A small serine on a strand of CcmA, a bacterial cell shape determination protein, is the meeting point for two loops of the 126-residue nanobody examined here. Around it lies a face built mostly of strands, mixing polar, charged and hydrophobic side chains. All structures and binding effects below are computed predictions, not measurements.

The target sequence: MADMDTAGVIGRGLFIKGELHGEEDLIIEGRVEGEITLKKHLVIESTGIILADIQTENITIKGEMRGNMSATDKVAIHSEARVVGDIVAPRVVIEDGAKFKGHIEMRVKS

The starting nanobody: EVQLLESGGGLVQAGDSLRLSCAASGRTFSIKIMGWFRQAPGKEREFVAAIILFTGVPYYADSVKGRFTISRDNAKNTVYLQMNSLKPEDTAIYYCAAARRLLIRRIRNEELYNYWGQGTQVTVSS

In silico complex, binder last:
């Protein structure tokens, strides 16, 4: 779990369409469509459904993710995850059992 | 909306360097990618370089790799194109462009870009 004292949580019952901007960790258990720009760690829990482009430092995906991702550090795709989209990040970790369709560029800024 | 203003073009000799700047204003947080295209007389406009603003990851046309460097200053909403070892074939109008979509595989395609500057002339004499 991210630091609960500083993390935001979008719970299972929430359905958000729009642009999410944040400075702290964010945990998503519900549904988000649109765009997410987060300075820290985004965690998509197993119940989470994201239809969005994501820009952040770190992404941990345990649920459903459709969209393109640009991360400054790491994208971690866990064994339960279902991901469709393109990823640009210095590190991408895909656990055994994860479903991924898309293009990956492991890049650092120059 | 978003407005793009290029600067830094001019007339130089082959082998010289120039630095182009492109300042974005307006709804700049909506922009994900900025880049440069160029159009020489009688030619189609072609991709030069682009950068993902959030991560700083750059992309280059093969013809400019090793000679041109794109960078950004997000605090100023500005991207730069440092052009070294200029050749007469680099002569063109250079256009700044910006895109709202994070479509990495289309970063070299003009159709991705929603906003365009007026262009700045770069002339390299032999």
């Amino acid at each position: 779990m991210a630091d609960m004292d500083t993390a935001g949580v979008i719970g299972r019952g929430l359905f958000i369409k729009g642009e999410l901007h944040g400075e702290e960790d964010l945990i998503i258990e519900g549904r988000v469509e649109g765009e997410i720009t987060l300075k820290k760690h985004l965690v998509i829990e197993s119940t989470g459904i994201i239809l969005a482009d994501i820009q952040t430092e770190n992404i941990t995906i345990k649920g459903e993710m459709r969209g393109n991702m640009s991360a400054t550090d790491k994208v971690a795709i866990h064994s339960e995850a279902r991901v469709v989209g393109d990823i640009v990040a210095p590190r991408v970790v895909i656990e055994d059992g994860a479903k991924f369709k898309g293009h990956i560029e492991m890049r650092v800024k120059s | 909306e978003v407005q793009l203003l290029e600067s830094g073009g001019g007339l130089v000799q082959a082998g010289d360097s120039l630095r182009l700047s492109c300042a974005a204003s307006g709804r700049t947080f909506s922009i994900k990618i900025m880049g440069w295209f160029r159009q020489a007389p009688g030619k189609e406009r072609e991709f030069v370089a682009a950068i993902i603003l959030f991560t700083g990851v750059p992309y280059y046309a093969d013809s400019v790799k090793g000679r041109f460097t794109i960078s950004r200053d997000n605090a100023k909403n500005t991207v730069y194109l440092q052009m070294n070892s200029l050749k007469p074939e680099d002569t063109a109008i250079y256009y700044c462009a910006a895109a709202r979509r994070l479509l990495i595989r289309r970063i070299r395609n003009e159709e991705l870009y929603n906003y365009w500057g007026q262009g700045t002339q770069v002339t390299v004499s032999s």

Numbering runs sequentially along each chain and follows no antibody scheme. Each trial makes one replacement in the binder and compares it with the reference, the best design so far.

## Trial 1: F29R

Problem: Phe29 in CDR1 grazes the target's Glu19. Does F29R make the binder less effective?

Solution: No, it is predicted to be about equally effective, and the reference stays. Arg29 finds no steady partner, despite carrying a charge opposite to that of Glu19.

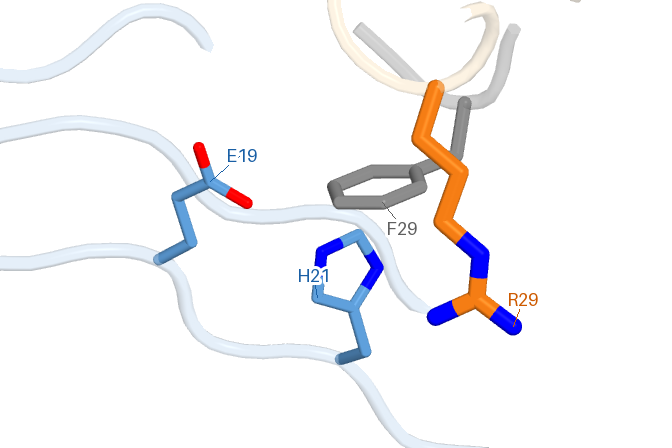
F29R near target Glu19 and His21, with the old side chain gray, the new one orange and target residues blue. These views use one predicted model apiece and draw its polar contacts as dashes; a bond that most other predictions lack is treated as absent in the text.

## Trial 2: R101L

Problem: Arg101 in CDR3 lightly touches the target's Asp53. If we introduce R101L, should we expect improvement?

Solution: No, expect a decline. Leu101 makes no lasting target contact, and binder Leu102 stops resting on target Ser70. A positive charge near the aspartate may help even without close contact.

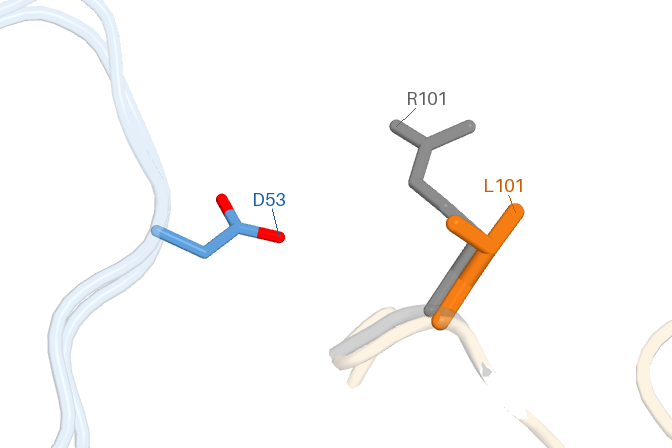
R101L beside target Asp53.

## Trial 3: P58K

Problem: Pro58 in CDR2 lies against the target's Ser110 and forms a backbone hydrogen bond with its Arg107. Can P58K be regarded as beneficial?

Solution: No, it is predicted to be inconsequential and is not kept. Lys58 retains both interactions and adds a hydrogen bond to the Ser110 backbone, while binder Phe54 trades target Thr72 for Lys39. The bond to Arg107 evidently does not require proline.

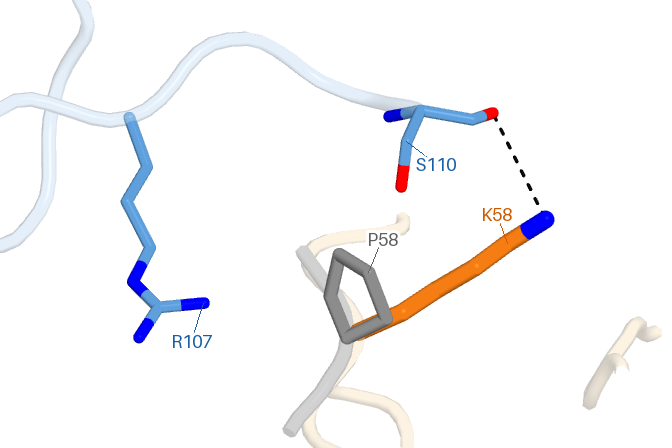
P58K with target Arg107 and Ser110.

## Trial 4: L102N

Problem: Leu102 in CDR3 rests on the target's Asn68 and Ser70, with a backbone hydrogen bond to Asn68. Is the binder improved by L102N?

Solution: It appears not; predicted binding worsens. Asn102 keeps the backbone bond and gains a hydrogen bond to Ser70, but the packing disappears and binder Thr55 loses its own bond to that serine. The design seems to give up nonpolar contact merely to exchange one hydrogen bond for another.

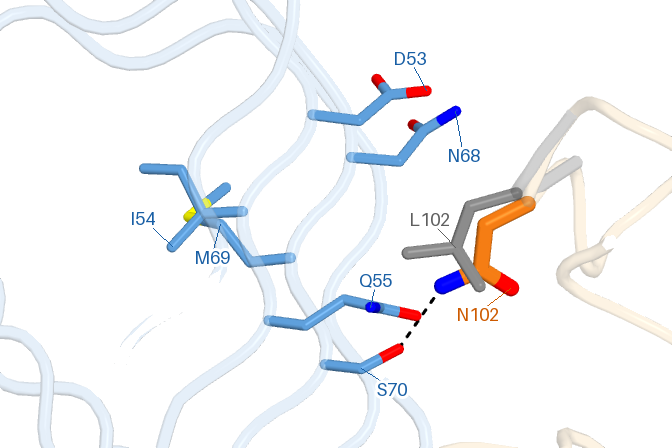
L102N among target residues including Asn68 and Ser70.

## Trial 5: A99L

Problem: Ala99 in CDR3 has no steady contact with the target. Does A99L compromise binding relative to the reference?

Solution: No, it is a predicted improvement and becomes the reference. Leu99 has no steady target contact either, but binder Ile52 now settles on target Ser70, while binder Phe54 leaves target Thr72. The larger side chain may support the binding loops from within, though the contacts do not establish why it helps.

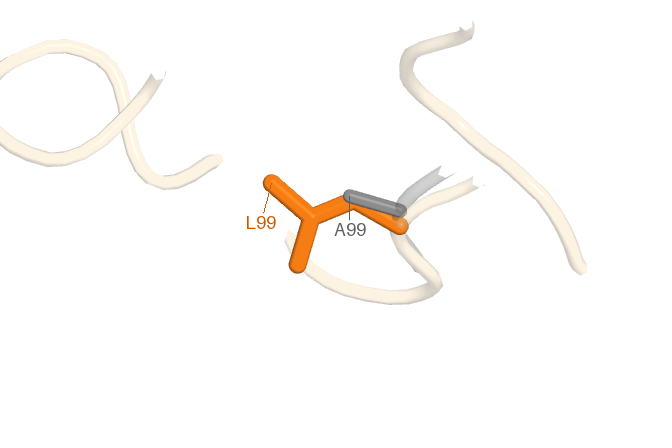
A99L, with no target residue close enough to draw.

## Trial 6: T55V

Problem: Thr55 in CDR2 sits against the target's Ser70, Ala71 and Thr72 and hydrogen-bonds to the serine. Does T55V render the binder less effective?

Solution: No, it is predicted to be more effective, and T55V joins A99L in the reference. Val55 keeps the same packing without the hydrogen bond. Binder Phe54 regains target Thr72 and binder Lys32 meets target Gln55, while binder Ile52 eases off Ser70. Valine has nearly threonine's shape, with a methyl in place of the hydroxyl, so this spot probably values a nonpolar fit above that bond.

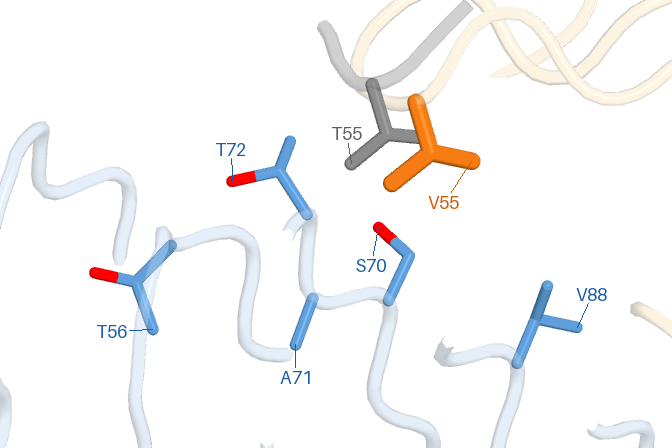
T55V with target residues including Ser70, Ala71 and Thr72.

## Trial 7: L102F

Problem: Binder Leu102 now lies across the target's Asp53, Asn68, Met69 and Ser70, with backbone hydrogen bonds to Asp53 and Asn68. Should we expect L102F to improve the binder?

Solution: No, expect a decline. Phe102 reaches target Val88 but loses both its packing and its bond with Asp53, and binder Phe54 comes off target Thr37. The ring may be too bulky to sit where leucine does.

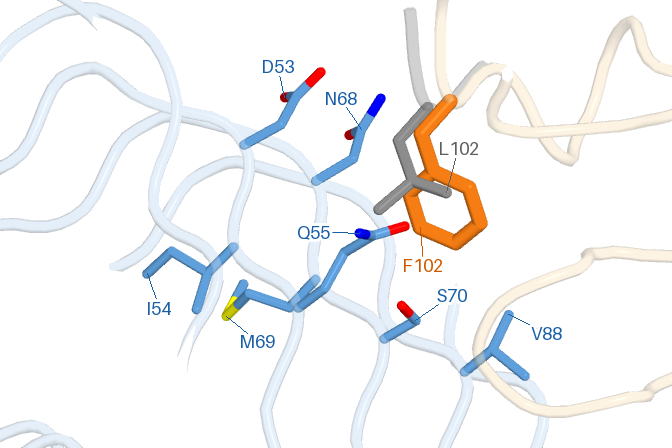
L102F among target residues including Asp53, Asn68 and Val88.

## Trial 8: I52V

Problem: Ile52 in CDR2 only brushes the target's Ser70 and Val88. Can I52V be considered beneficial for engaging the target?

Solution: No, it is computed to be detrimental. Val52 brushes Ser70 alone, and binder Pro58 no longer rests on target Ser110. Such faint contacts explain little, but isoleucine's extra carbon may help hold CDR2 in position.

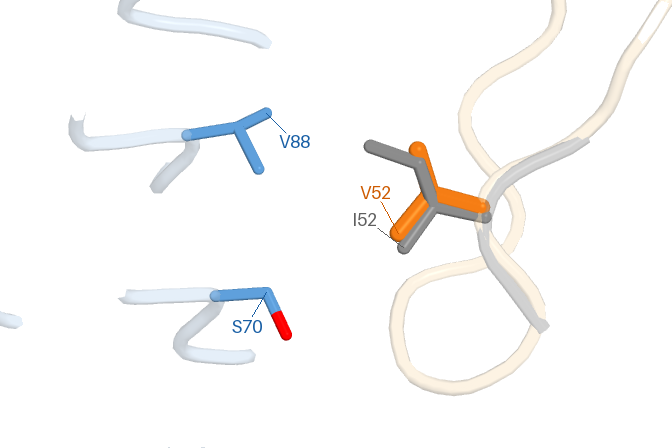
I52V near target Ser70 and Val88.

## Trial 9: V57S

Problem: Val57 in CDR2 nestles against the target's Val88 and Arg107. Is the binder improved by V57S?

Solution: It appears not; modelled binding worsens. Ser57 only skims those residues, although binder Tyr59 gains contact with Arg107. A small polar side chain is probably a poor partner for a valine and the hydrocarbon stem of an arginine.

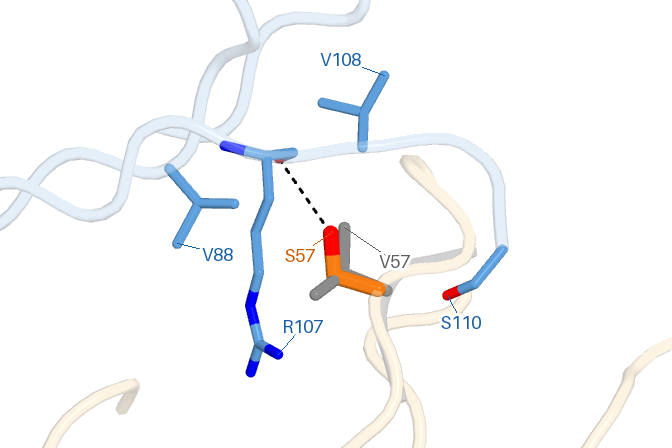
V57S with target Val88, Arg107, Val108 and Ser110.

## Trial 10: R105Y

Problem: Arg105 in CDR3 lies against the target's Asp86 and His103, forming a salt bridge with the aspartate. Does R105Y compromise binding?

Solution: Yes, it is predicted to. Tyr105 still leans on His103 but loses Asp86. The ring offers a surface for the histidine, so the missing positive charge is the likely cost.

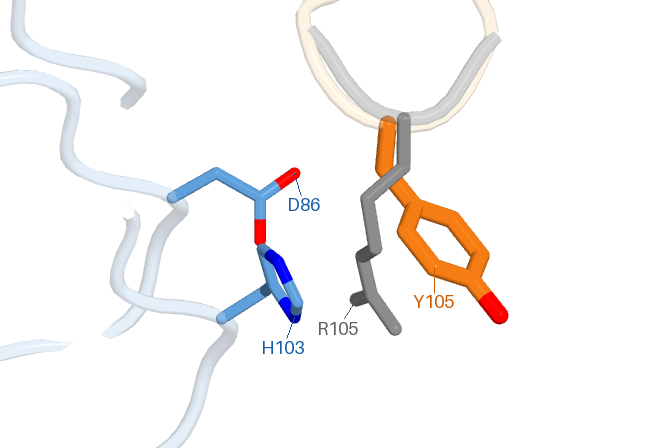
R105Y beside target Asp86 and His103.

## Trial 11: I104N

Problem: Ile104 in CDR3 covers Asp86, Ile87 and Val88 along a target strand. Does I104N make the binder less effective?

Solution: Yes, it is predicted to be less effective. Asn104 retains only Val88. Its amide probably covers the strand less well than a branched hydrocarbon, and it gains no hydrogen bond to the target in return.

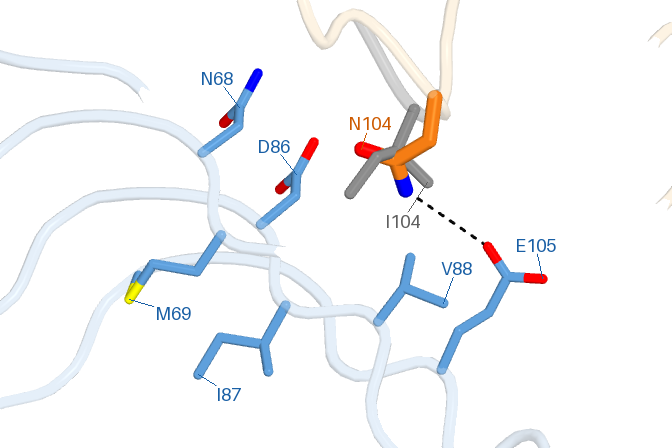
I104N with target residues including Asp86, Ile87 and Val88.

## Trial 12: L102V

Problem: Binder Leu102 spans the target's Asp53 and the stretch from Asn68 to Ser70. If we introduce L102V, should we expect improvement?

Solution: No, expect a decline. Val102 keeps Asn68 and picks up target Gln55, but gives up Asp53, Met69 and Ser70; binder Ile104 gains target Glu105. Since asparagine, phenylalanine and valine all fall short, this position appears to favor leucine's particular length and shape as well as its hydrophobicity.

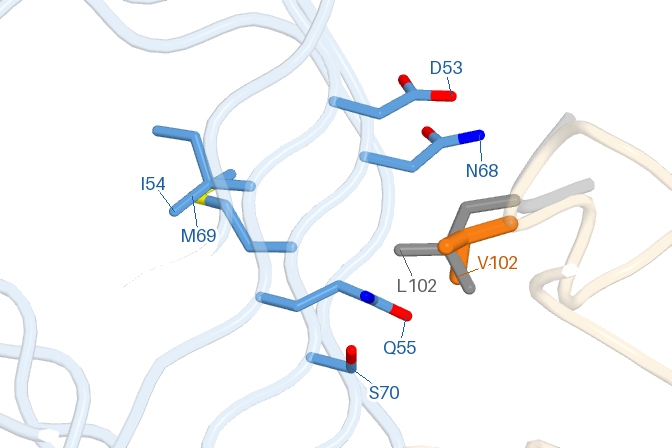
L102V among target residues including Asp53, Gln55 and Asn68.

## Trial 13: R27L

Problem: Arg27 in CDR1 makes glancing contact with the target's Glu19. Can R27L be regarded as beneficial?

Solution: No, it is predicted to be inconsequential, so the reference stands. Leu27 has no steady target contact, and binder Pro58 slips off target Ser110. The arginine's loose approach to Glu19 seems to contribute little.

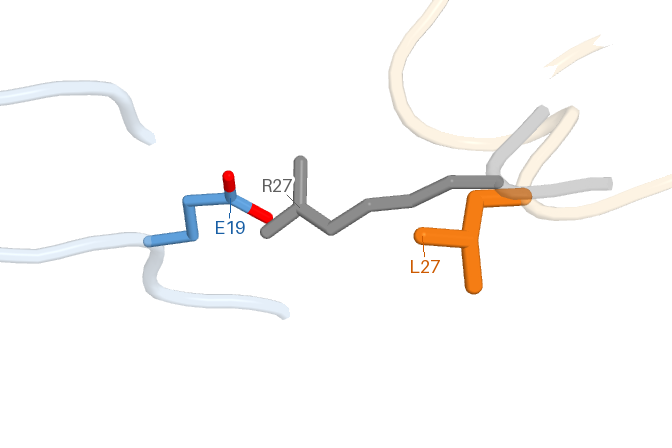
R27L near target Glu19.

## Trial 14: R27H

Problem: Binder Arg27 remains just within reach of the target's Glu19. Is the binder improved by R27H?

Solution: It appears not; the prediction hardly changes, and arginine stays. His27 does not settle on the target. Three quite different side chains perform alike here, suggesting a position outside the working interface.

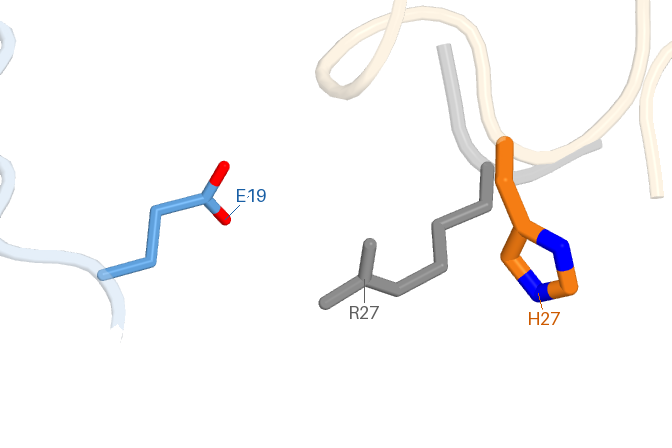
R27H near target Glu19.

## Trial 15: F54E

Problem: Phe54 in CDR2 spreads over the target's Thr37, Gln55, Thr56 and Thr72. Does F54E compromise binding relative to the reference?

Solution: Yes, and the predicted loss is large. Glu54 keeps only Gln55. Binder Pro58 also loses its packing against target Ser110, as does binder Leu102 against target Ser70. Threonines are polar, but their methyl groups can form a bed for a ring, where a carboxylate would likely shed water for little return.

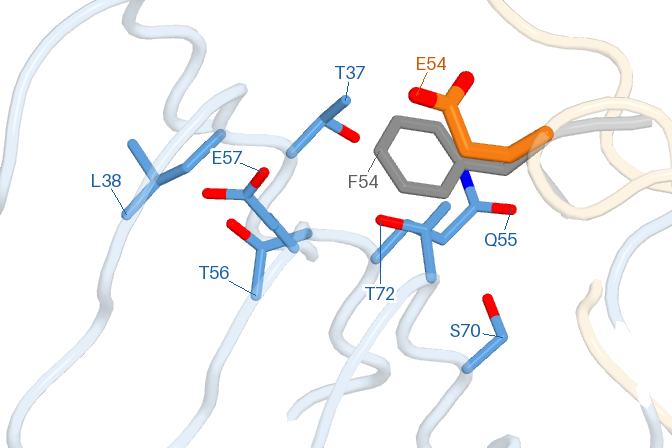
F54E with target residues including Thr37, Gln55, Thr56 and Thr72.

## Trial 16: F29N

Problem: In the current reference, Phe29 of CDR1 leans on the target's His21. Does F29N render the binder less effective?

Solution: No, it is expected to be about equally effective, and the reference is unchanged. Asn29 lets go of His21. As arginine is also tolerated here, the ring appears dispensable.

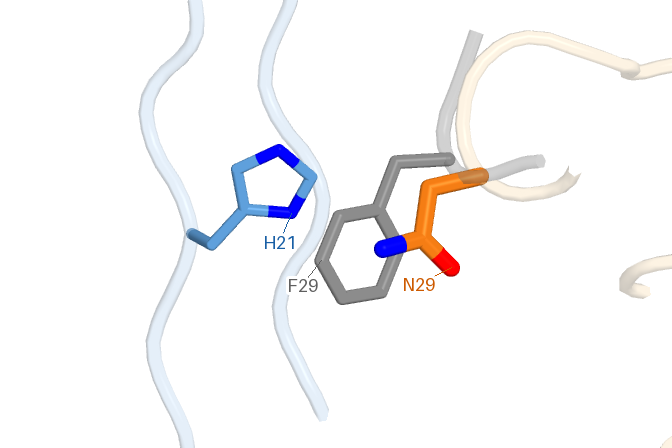
F29N beside target His21.

## Trial 17: Y59L

Problem: Tyr59 in CDR2 lies against the target's Glu105 and hydrogen-bonds to it. Should we expect Y59L to improve the binder?

Solution: No, expect a decline. Leu59 has no steady target contact, presumably because it lacks tyrosine's reach and hydroxyl. Elsewhere, binder Val55 gains target Val88, while binder Phe54 loses target Thr37.

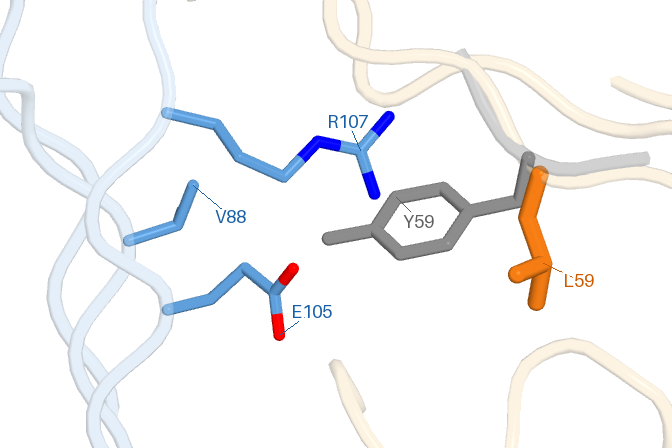
Y59L with target Val88, Glu105 and Arg107.

## Trial 18: V55D

Problem: Val55 in CDR2 fits against the target's Ser70, Ala71 and Thr72. Can V55D be considered beneficial?

Solution: No, it is predicted to be severely detrimental. Asp55 hydrogen-bonds to Ser70 and forms a salt bridge with target Arg107, but valine's packing is gone. Binder Pro58 also loses its backbone bond to Arg107 and its contact with target Ser110. The charge may draw the arginine out of place, and the order of valine, threonine, then aspartate suggests that polarity is costly here.

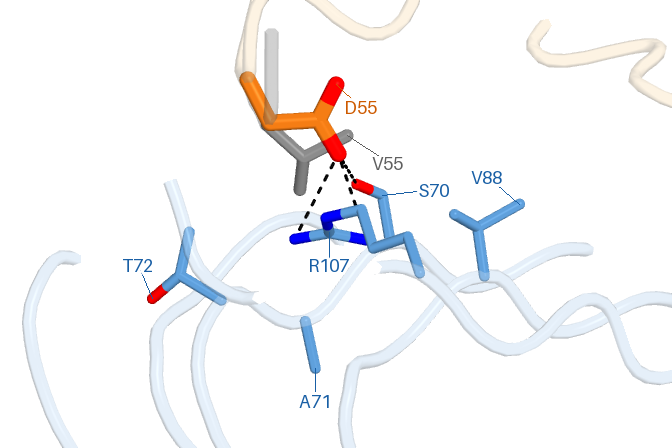
V55D with target Ser70, Ala71, Thr72, Val88 and Arg107.

## Trial 19: L103E

Problem: Leu103 in CDR3 just grazes the target's Asn68. Is the binder improved by L103E?

Solution: It appears not; predicted binding is about the same, and leucine stays. Glu103 grazes Asn68 too. Unlike its neighbors in the loop, this side chain probably faces solvent, where a charge is easily accommodated.

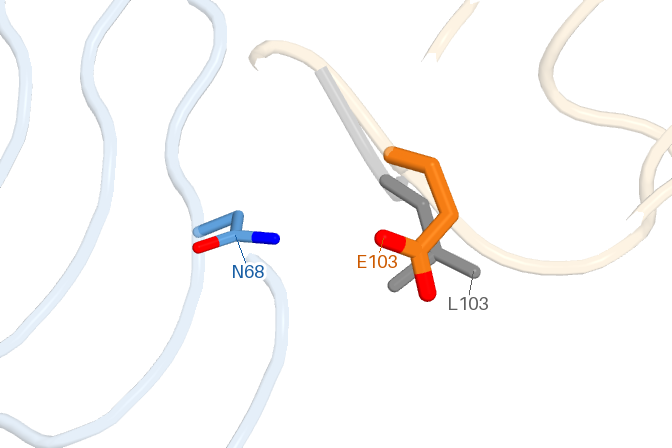
L103E near target Asn68.

## What CcmA wants from a binder

The best design is T55V+A99L. It is predicted to be far better than the starting nanobody, and its interface is modelled with confidence.

Its sequence: EVQLLESGGGLVQAGDSLRLSCAASGRTFSIKIMGWFRQAPGKEREFVAAIILFVGVPYYADSVKGRFTISRDNAKNTVYLQMNSLKPEDTAIYYCAALRRLLIRRIRNEELYNYWGQGTQVTVSS

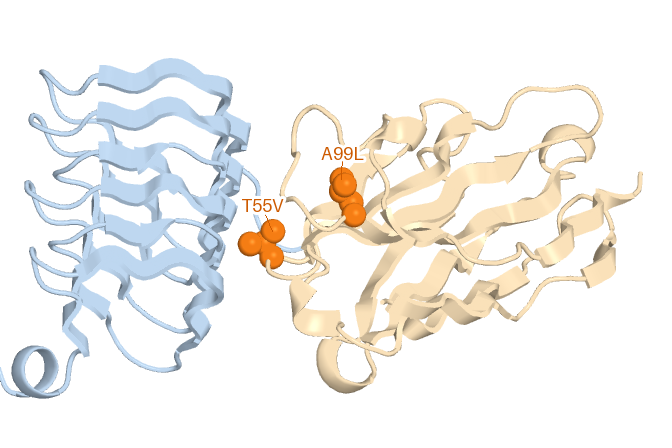
The final complex, with the target pale blue, the binder pale orange and the side chains of T55V+A99L as orange spheres.

The predictions favor well-fitted nonpolar side chains from CDR2 and CDR3, even where the target looks polar. In the binder's CDR2, that means the Phe54 ring over the target's threonines, Val55 against target Ser70 to Thr72, Val57 against target Val88 and Arg107, and isoleucine over valine at 52. In CDR3, it means Leu102 between target Asp53 and Ser70, Ile104 along target Asp86 to Val88, and Leu99, whose help seems indirect.

They also favor keeping selected polar partners: binder Arg101 for target Asp53, binder Arg105 for target Asp86, and binder Tyr59 for target Glu105. Binder Lys32 forms a salt bridge with target Glu35, but its importance is untested. Binder positions 27, 29, 58 and 103 tolerate the replacements tried without gaining from them.

Above all, the predictions argue against negative charge at binder positions 54 and 55, and after that against polar side chains at 57, 102 and 104 or a larger or smaller one at 102. On this surface, they favor preserving close packing over trading it for a new hydrogen bond or salt bridge.